The target is a DUF3718 domain-containing protein from Pseudidiomarina.

Target sequence: MLFWGSKSTSALAIVFISFVLMSYTAPSHAQYRANGDDLALLFCSYVQANDSTGFRNALRDLRLRLRDIYPRVRCNGSSMIQFSASSNAYDIGRFIAHSVLIDDLYSSGDIAWVKNQEPTHPIAEVVRARSQAARSDR

Starting nanobody, numbered sequentially along the chain: EVQLVESGGGQVETGGSLRLSCQASGSLSDFYVMAWFRQRPGKEREFVATILQSSGSTTYGSSVKGRFTISRDNAKSTVYLQMNSLKPEDTAVYYCYALKGFVASWGQGTQVTVSS

Computed backbone of the complex, before any changes:
């Protein structure tokens, strides 16, 4: 009946339980953000919905240009162009691909991304055409 | 930061309806955007619906379009999500989201469970 002598280790168990409870109550419940950017979730949502009109209206209402958000908005680690492709969001994907600054296409990894896309991919075609035009214009 | 309080969650059978409410601690005119997101068991959070404050323009996720309707009542500082033709796949915690001054505020979530 001295199996209850393991109570001398209950202080360690209490410490472990308190540590687990503190980890379990981490502030993910108090401030929930997908990627730490307050705007990224909103714009990623418009992209996923293939809502080009809603996306443009949101930019206008917030008094933002696409160039103000494109480099810093990542959707599940991808650019908005790449995310539009994985979401089959061809209307908004083509709009963004036409509208993004050429330097941002390079810096966001979109030029590298198109190398792995089908030649006739509706969004990749726009990115390729932009890239080809920029090289021809030297 | 604005406080958002969701209500109207619960258990309902397949094909049923629920109406979620999100009451804001201030005037809705202070927000640029209000939205609903959800997190299904074992899944990442996903977009459900948005409403732009200035235009009233709405946008829906593909899995809910035609079944869910976002709306607002400015006098009550409340945003609604009418959920019709509910499916077991709609079982999730539903979160209210509001954007003010480029700072997002989130509700604590309300559970919706759709039984087969």

Every structure and every change in binding described here is a computed prediction, not a measurement.

## Candidate 1

Is the Phe102→Trp + Val103→Arg variant predicted to be a better binder than the starting nanobody, our first reference?

Result: No, it is predicted to be far worse. In the binder's CDR3 loop, Phe102 rests against the target's Leu39, Leu62 and Leu64, while Val103 makes no lasting contact. The variant cannot be placed reliably on the target. A larger ring or a new charge may disturb this hydrophobic fit, but we cannot separate the swaps.

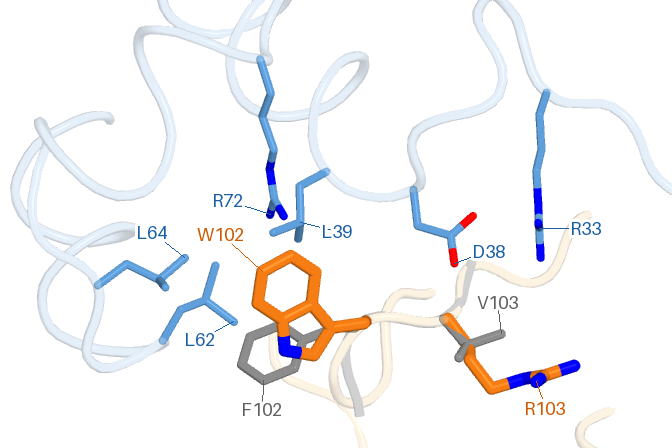
Phe102→Trp + Val103→Arg near target Leu39, Leu62 and Leu64, with old side chains gray, new ones orange and target residues blue. In every panel, a dashed line is a polar contact in that particular model; the text goes by what most predictions agree on, which may be fewer bonds.

## Candidate 2

Does Thr59→Arg + Phe102→Lys strengthen predicted binding?

Result: No, modelled binding gets much weaker. Thr59, in CDR2, lies against the target's Tyr46 and Asp51 and hydrogen-bonds to the latter. No dependable complex emerges after the swaps. Losing that close fit could hurt, as could bringing a charged lysine to the target's leucines.

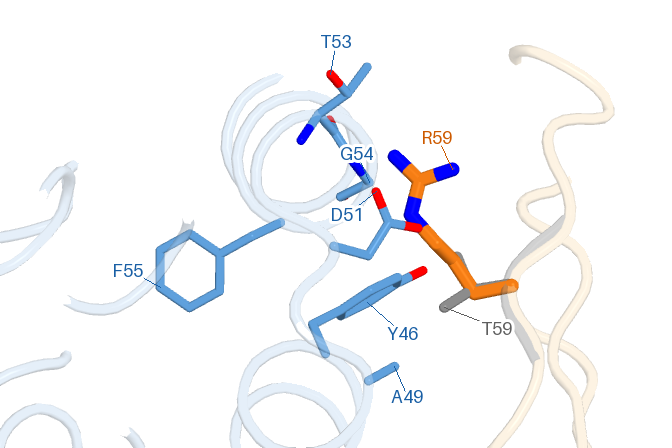
Thr59→Arg beside target Tyr46, Asp51 and Thr53.

## Candidate 3

Is the Ser54→Thr + Lys100→Arg variant expected to bind the target worse?

Result: No, better, and it becomes the reference. Position 54 in CDR2 only grazes the target's Asp61 with either side chain, and position 100 in CDR3 has no consistent partner before or after. The binder shifts on the target, but the contacts do not explain the gain.

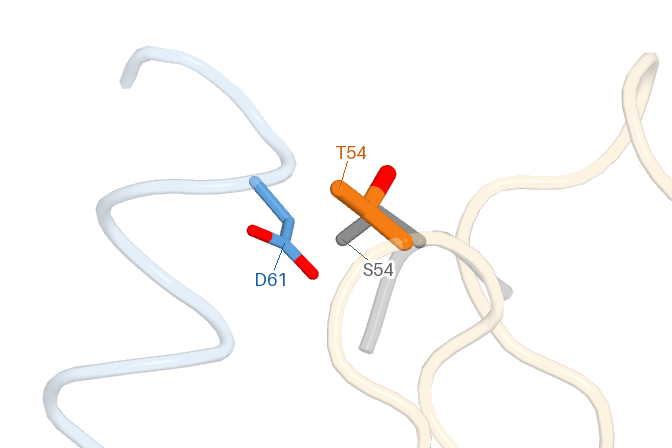
Ser54→Thr beside target Asp61.

## Candidate 4

Does Phe102→Trp on its own reduce the binder's predicted affinity?

Result: Yes, it reduces it. Tryptophan keeps phenylalanine's contacts with the target's Leu39 and Leu64 but loses Leu62. Both side chains are hydrophobic, so the likely problem is shape: the larger double ring seems to settle less well among these leucines.

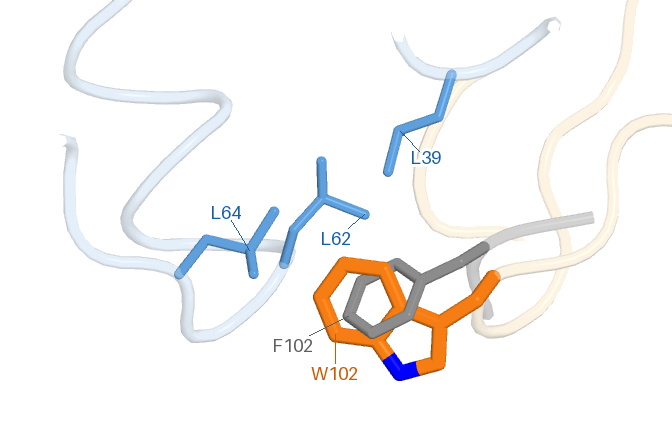
Phe102→Trp among target Leu39, Leu62 and Leu64.

## Candidate 5

Is Thr50→Ala + Thr59→Ser worth synthesizing if our goal is tighter binding?

Result: No, it is predicted to bind far worse. In the reference's CDR2, Thr50 hydrogen-bonds to target Tyr46, and Thr59 touches target Tyr46 and Asp51. Alanine removes the hydroxyl at 50, while serine keeps the one at 59 but drops a methyl group. Either loss could matter, and the variant's position on the target is uncertain.

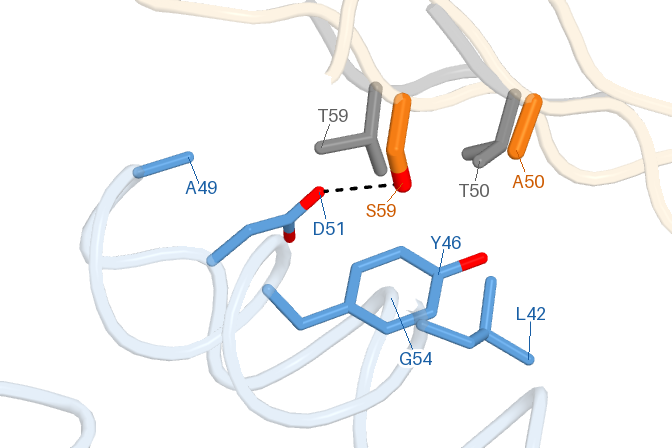
Thr50→Ala + Thr59→Ser near target Tyr46 and Asp51.

## Candidate 6

Is Thr50→Ser + Tyr97→Asn predicted to make a better binder?

Result: No, a far worse one. Tyr97 in CDR3 hydrogen-bonds to the backbone of target Asp38, a distance the shorter asparagine may not span. Serine could in principle keep Thr50's bond to target Tyr46, but without a trustworthy model of the complex we cannot tell what survives.

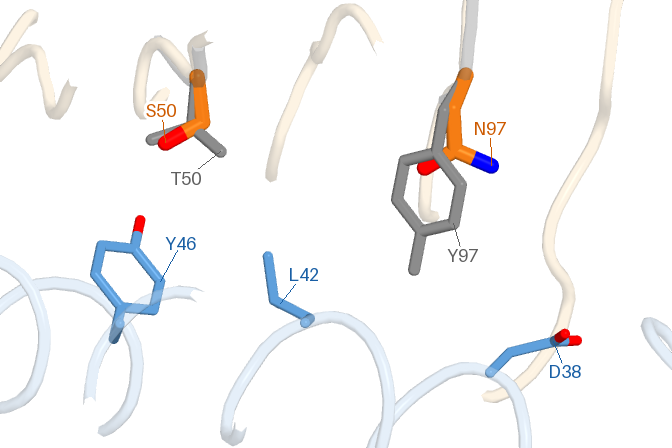
Thr50→Ser + Tyr97→Asn with target Asp38, Leu42 and Tyr46.

## Candidate 7

Does Leu99→Glu strengthen the computed binding?

Result: No, it gets much weaker. Leu99 in CDR3 nestles against the target's Leu39 and Leu62, and with glutamate no convincing bound arrangement appears. Burying a carboxylate strips away its water, and leucines offer nothing polar in return. This single swap suggests that the position needs a nonpolar side chain.

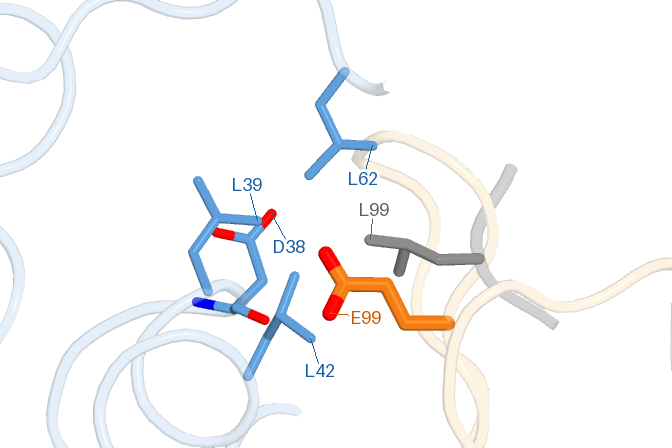
Leu99→Glu near target Asp38, Leu39, Leu42 and Leu62.

## Candidate 8

Should we expect the Ser55→Arg variant to bind worse?

Result: Yes, it is predicted to be worse. Ser55 in CDR2 just brushes the target's Arg60 and Asp61, whereas arginine puts a positive charge close to Arg60, probably causing repulsion. Elsewhere, binder Thr54 gains a hydrogen bond to target Asp61, but binder Phe102 loses touch with target Leu62.

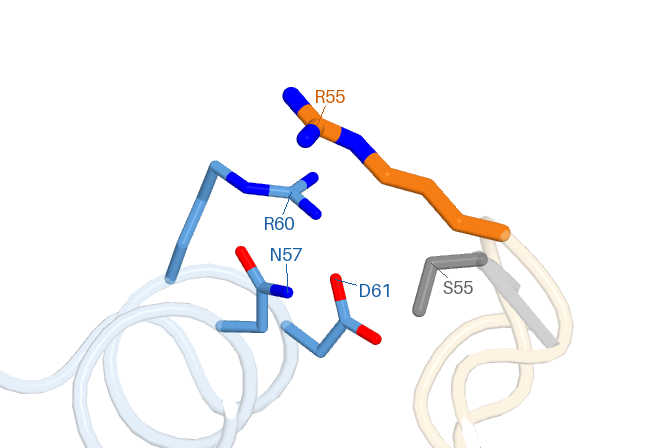
Ser55→Arg beside target Asn57, Arg60 and Asp61.

## Candidate 9

Does Val33→Ala + Phe102→Pro reduce predicted affinity?

Result: Yes, sharply. Val33 in CDR1 sits against target Leu42, and Phe102 covers the target's leucine patch. Both swaps shrink the hydrophobic surface on offer, and proline also constrains the CDR3 backbone. Either may contribute, since no clear binding geometry remains to tell them apart.

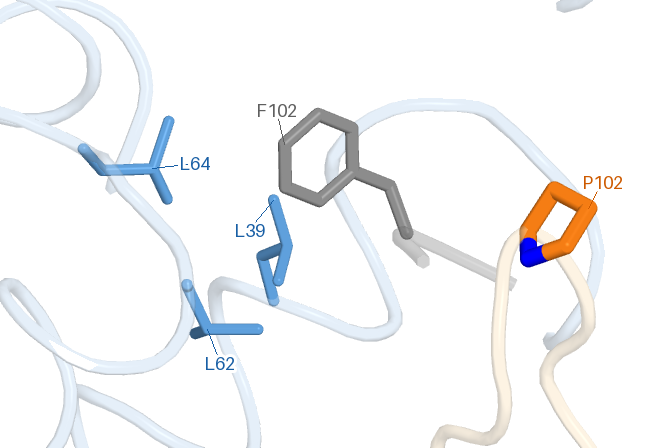
Phe102→Pro with target Leu39, Leu62 and Leu64.

## Candidate 10

If we want tighter binding, is Tyr32→His worth making?

Result: Yes, likely so: it is predicted to bind better and becomes the reference. This CDR1 position leans on target Leu62 both before and after. The smaller ring may allow the accompanying shift in how the binder sits, though the contacts show no clear cause for the gain.

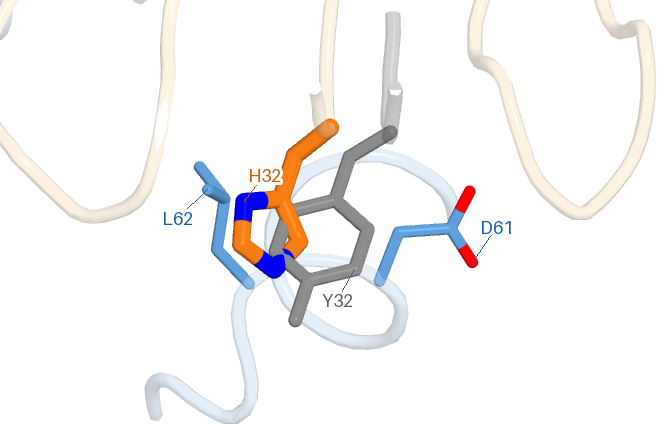
Tyr32→His beside target Asp61 and Leu62.

## Candidate 11

With His32 in place, is Phe102→Trp predicted to give the better binder?

Result: No, it is predicted to be far worse. In this reference, Phe102 contacts the target's Leu39 and Leu64. Tryptophan holds on to Leu39 but trades Leu64 for target Arg72. Again the larger ring gives up part of the leucine patch, which suggests it is too bulky here.

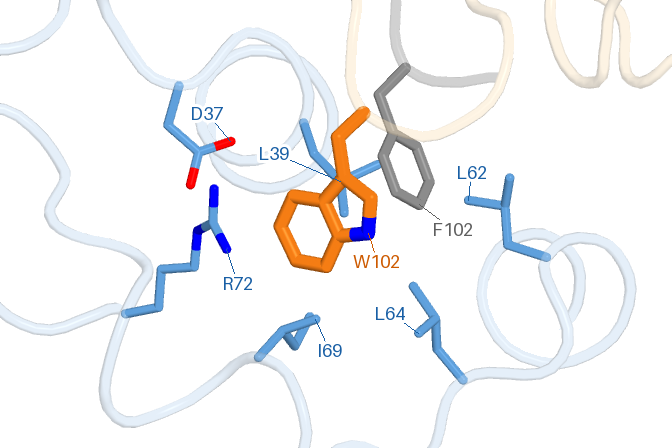
Phe102→Trp with target Leu39, Leu62, Leu64 and Arg72.

## Candidate 12

Does Val33→Trp + Ser55→Asp strengthen modelled binding?

Result: No, it gets far weaker. Val33 already touches target Leu42, so tryptophan may have too little room. Ser55 skims target Asp61, where an aspartate could bring like charges together. Both explanations are tentative, because the variant has no well-defined place on the target.

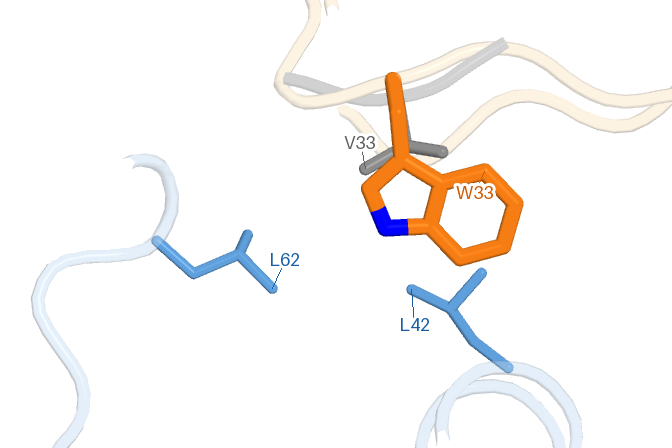
Val33→Trp near target Leu42 and Leu62.

## Candidate 13

Is the Ala104→Met variant expected to bind worse?

Result: Yes, much worse. Ala104 in CDR3 fits against target Asp38, and the methionine variant yields no reliable complex. When a side chain as short as a methyl group already reaches the target, a longer one probably crowds it.

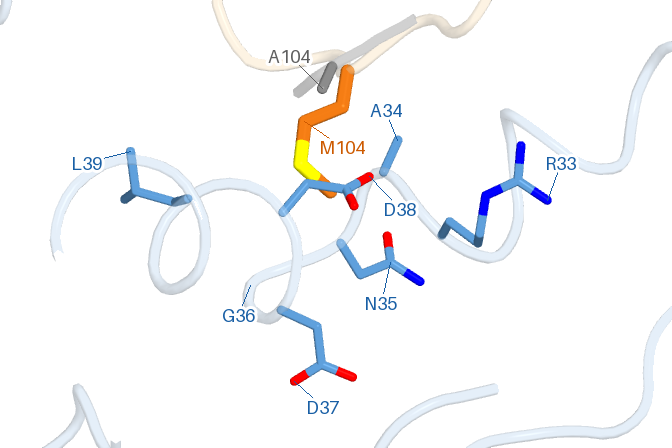
Ala104→Met near target Asp37, Asp38 and Leu39.

## Candidate 14

Does Met34→Phe reduce the computed affinity?

Result: No, it raises it, and this candidate becomes the reference. Neither side chain at this CDR1 position keeps contact with the target. The binder repositions, however: its Ala104 gains a backbone hydrogen bond to target Asp38, while its Trp106 stops resting on that residue. The benefit is probably indirect, perhaps through the nanobody's internal packing.

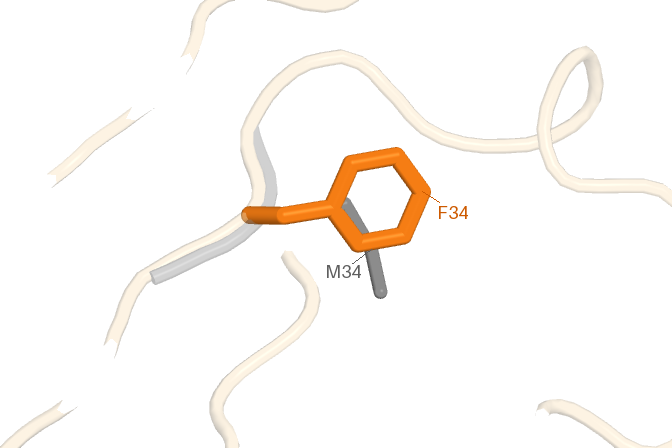
Met34→Phe, with no target residue near enough to be drawn.

## Candidate 15

Does His32→Tyr + Leu52→Glu merit synthesis if we are after tighter binding?

Result: No, it is predicted to bind far worse. His32 touches target Leu62, and returning to tyrosine undoes an earlier gain. Leu52 in CDR2 lies along the target's Asn57 and Ala58, where a charge may be costly to bury. Earlier designs with Tyr32 have a well-defined complex and this one does not, which casts suspicion on glutamate without isolating it.

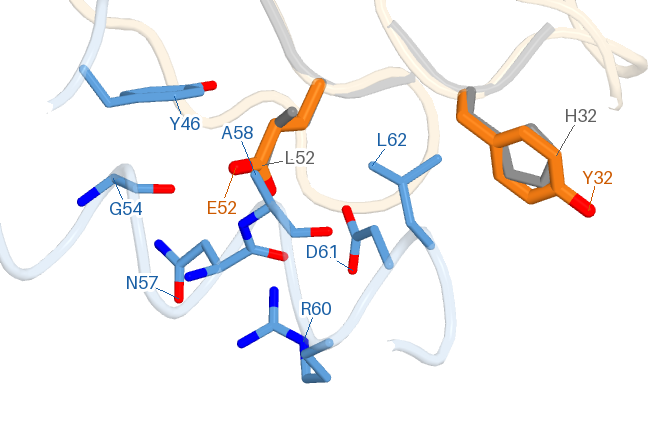
His32→Tyr + Leu52→Glu near target Asn57, Ala58, Asp61 and Leu62.

## Candidate 16

Is Ser57→Arg + Phe102→Leu predicted to be the better binder?

Result: Yes, it is predicted to be better, and it becomes the reference. In CDR2, Ser57 hardly reaches the target's Asn57, whereas arginine forms a salt bridge with target Asp51 and rests on target Thr53. Position 102 moves from the target's Leu39 and Leu64 to its Leu62 and Leu64.

Nearby, binder Leu99 picks up target Leu39, and binder Tyr97 and Trp106 settle against target Asp38, although Ala104 loses its backbone hydrogen bond. The charge pairing, the compact leucine or both could account for the gain.

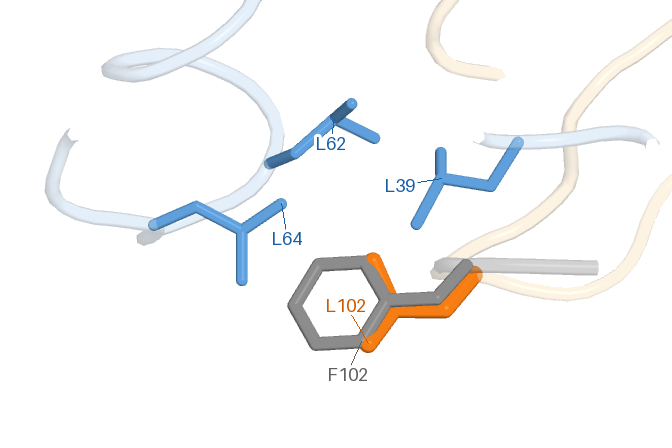
Phe102→Leu among target Leu39, Leu62 and Leu64.

## Candidate 17

Does Leu52→Ile strengthen predicted binding?

Result: No, it gets much weaker. Leu52 contacts the target's Asn57 and Ala58, but isoleucine meets target Tyr46 instead, with the binder sitting differently. These side chains are isomers, so the likely issue is shape: isoleucine branches closer to the backbone and may not fit the same space.

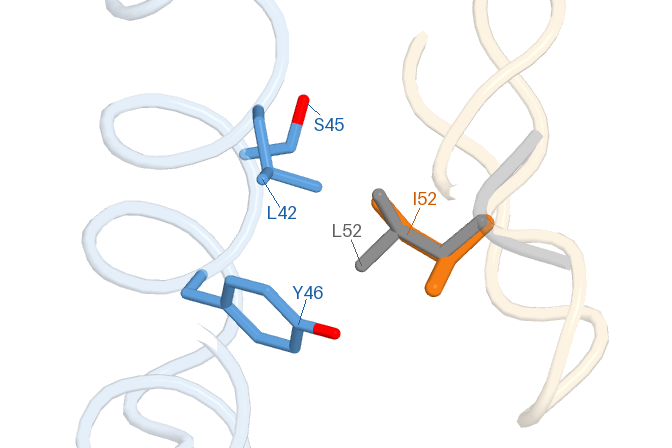
Leu52→Ile with target Leu42, Ser45 and Tyr46.

## Candidate 18

Is Thr59→Asp + Leu102→Tyr expected to bind the target worse?

Result: Yes, far worse. Aspartate replaces a hydrogen-bond partner of target Asp51 with a charge that may repel it. Tyrosine brings a larger, polar-tipped ring to where Leu102 meets the target's Leu62 and Leu64. The modelled complex is too uncertain to show which matters more.

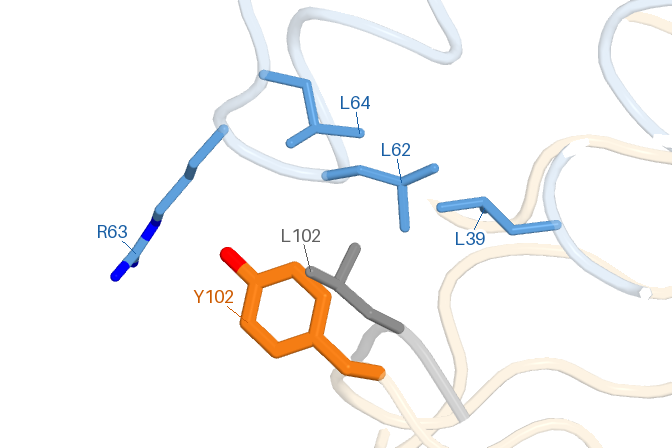
Leu102→Tyr near target Leu39, Leu62 and Leu64.

## What does this target want from a binder?

The best design is candidate 16, which has a confidently modelled interface and is predicted to bind far better than the start. It carries Tyr32→His + Met34→Phe + Ser54→Thr + Ser57→Arg + Lys100→Arg + Phe102→Leu.

Final sequence: EVQLVESGGGQVETGGSLRLSCQASGSLSDFHVFAWFRQRPGKEREFVATILQTSGRTTYGSSVKGRFTISRDNAKSTVYLQMNSLKPEDTAVYYCYALRGLVASWGQGTQVTVSS

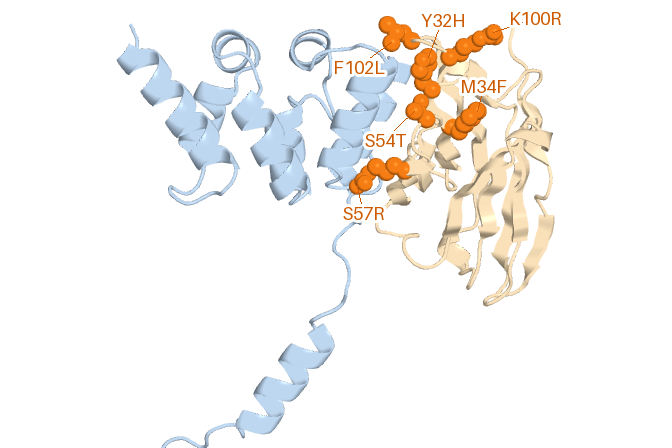
The final complex, with the target pale blue, the binder pale orange and side chains that differ from the start as orange spheres.

The predictions favor nonpolar side chains of moderate size against the target's leucines: binder Leu99 on Leu39 and Leu62, binder Leu102 on Leu62 and Leu64, and binder Val33 on Leu42. Phenylalanine also serves at 102, and histidine is preferred to tyrosine at 32, beside target Leu62. Position 52 favors leucine's particular shape against target Asn57 and Ala58. In the binder's framework, Phe37 and Trp106 cover target Leu41, and Phe47 meets target Ser45.

Around this surface, they favor matched polar partners. Binder Thr50 hydrogen-bonds to target Tyr46, while binder Thr59 and Arg57 engage target Asp51. Target Asp38 takes hydrogen bonds from binder Tyr97 and Trp106, with the small Ala104 alongside. Away from the interface, binder Phe34 appears to help indirectly.

Single swaps argue against glutamate at 99, tryptophan at 102, methionine at 104, isoleucine at 52 and arginine at 55. Paired swaps warn, less directly, against resizing Val33, shortening Tyr97 or replacing Thr50 or Thr59. Overall, the predictions favor covering the target's leucines without crowding them, and placing an interface charge where it meets an opposite one.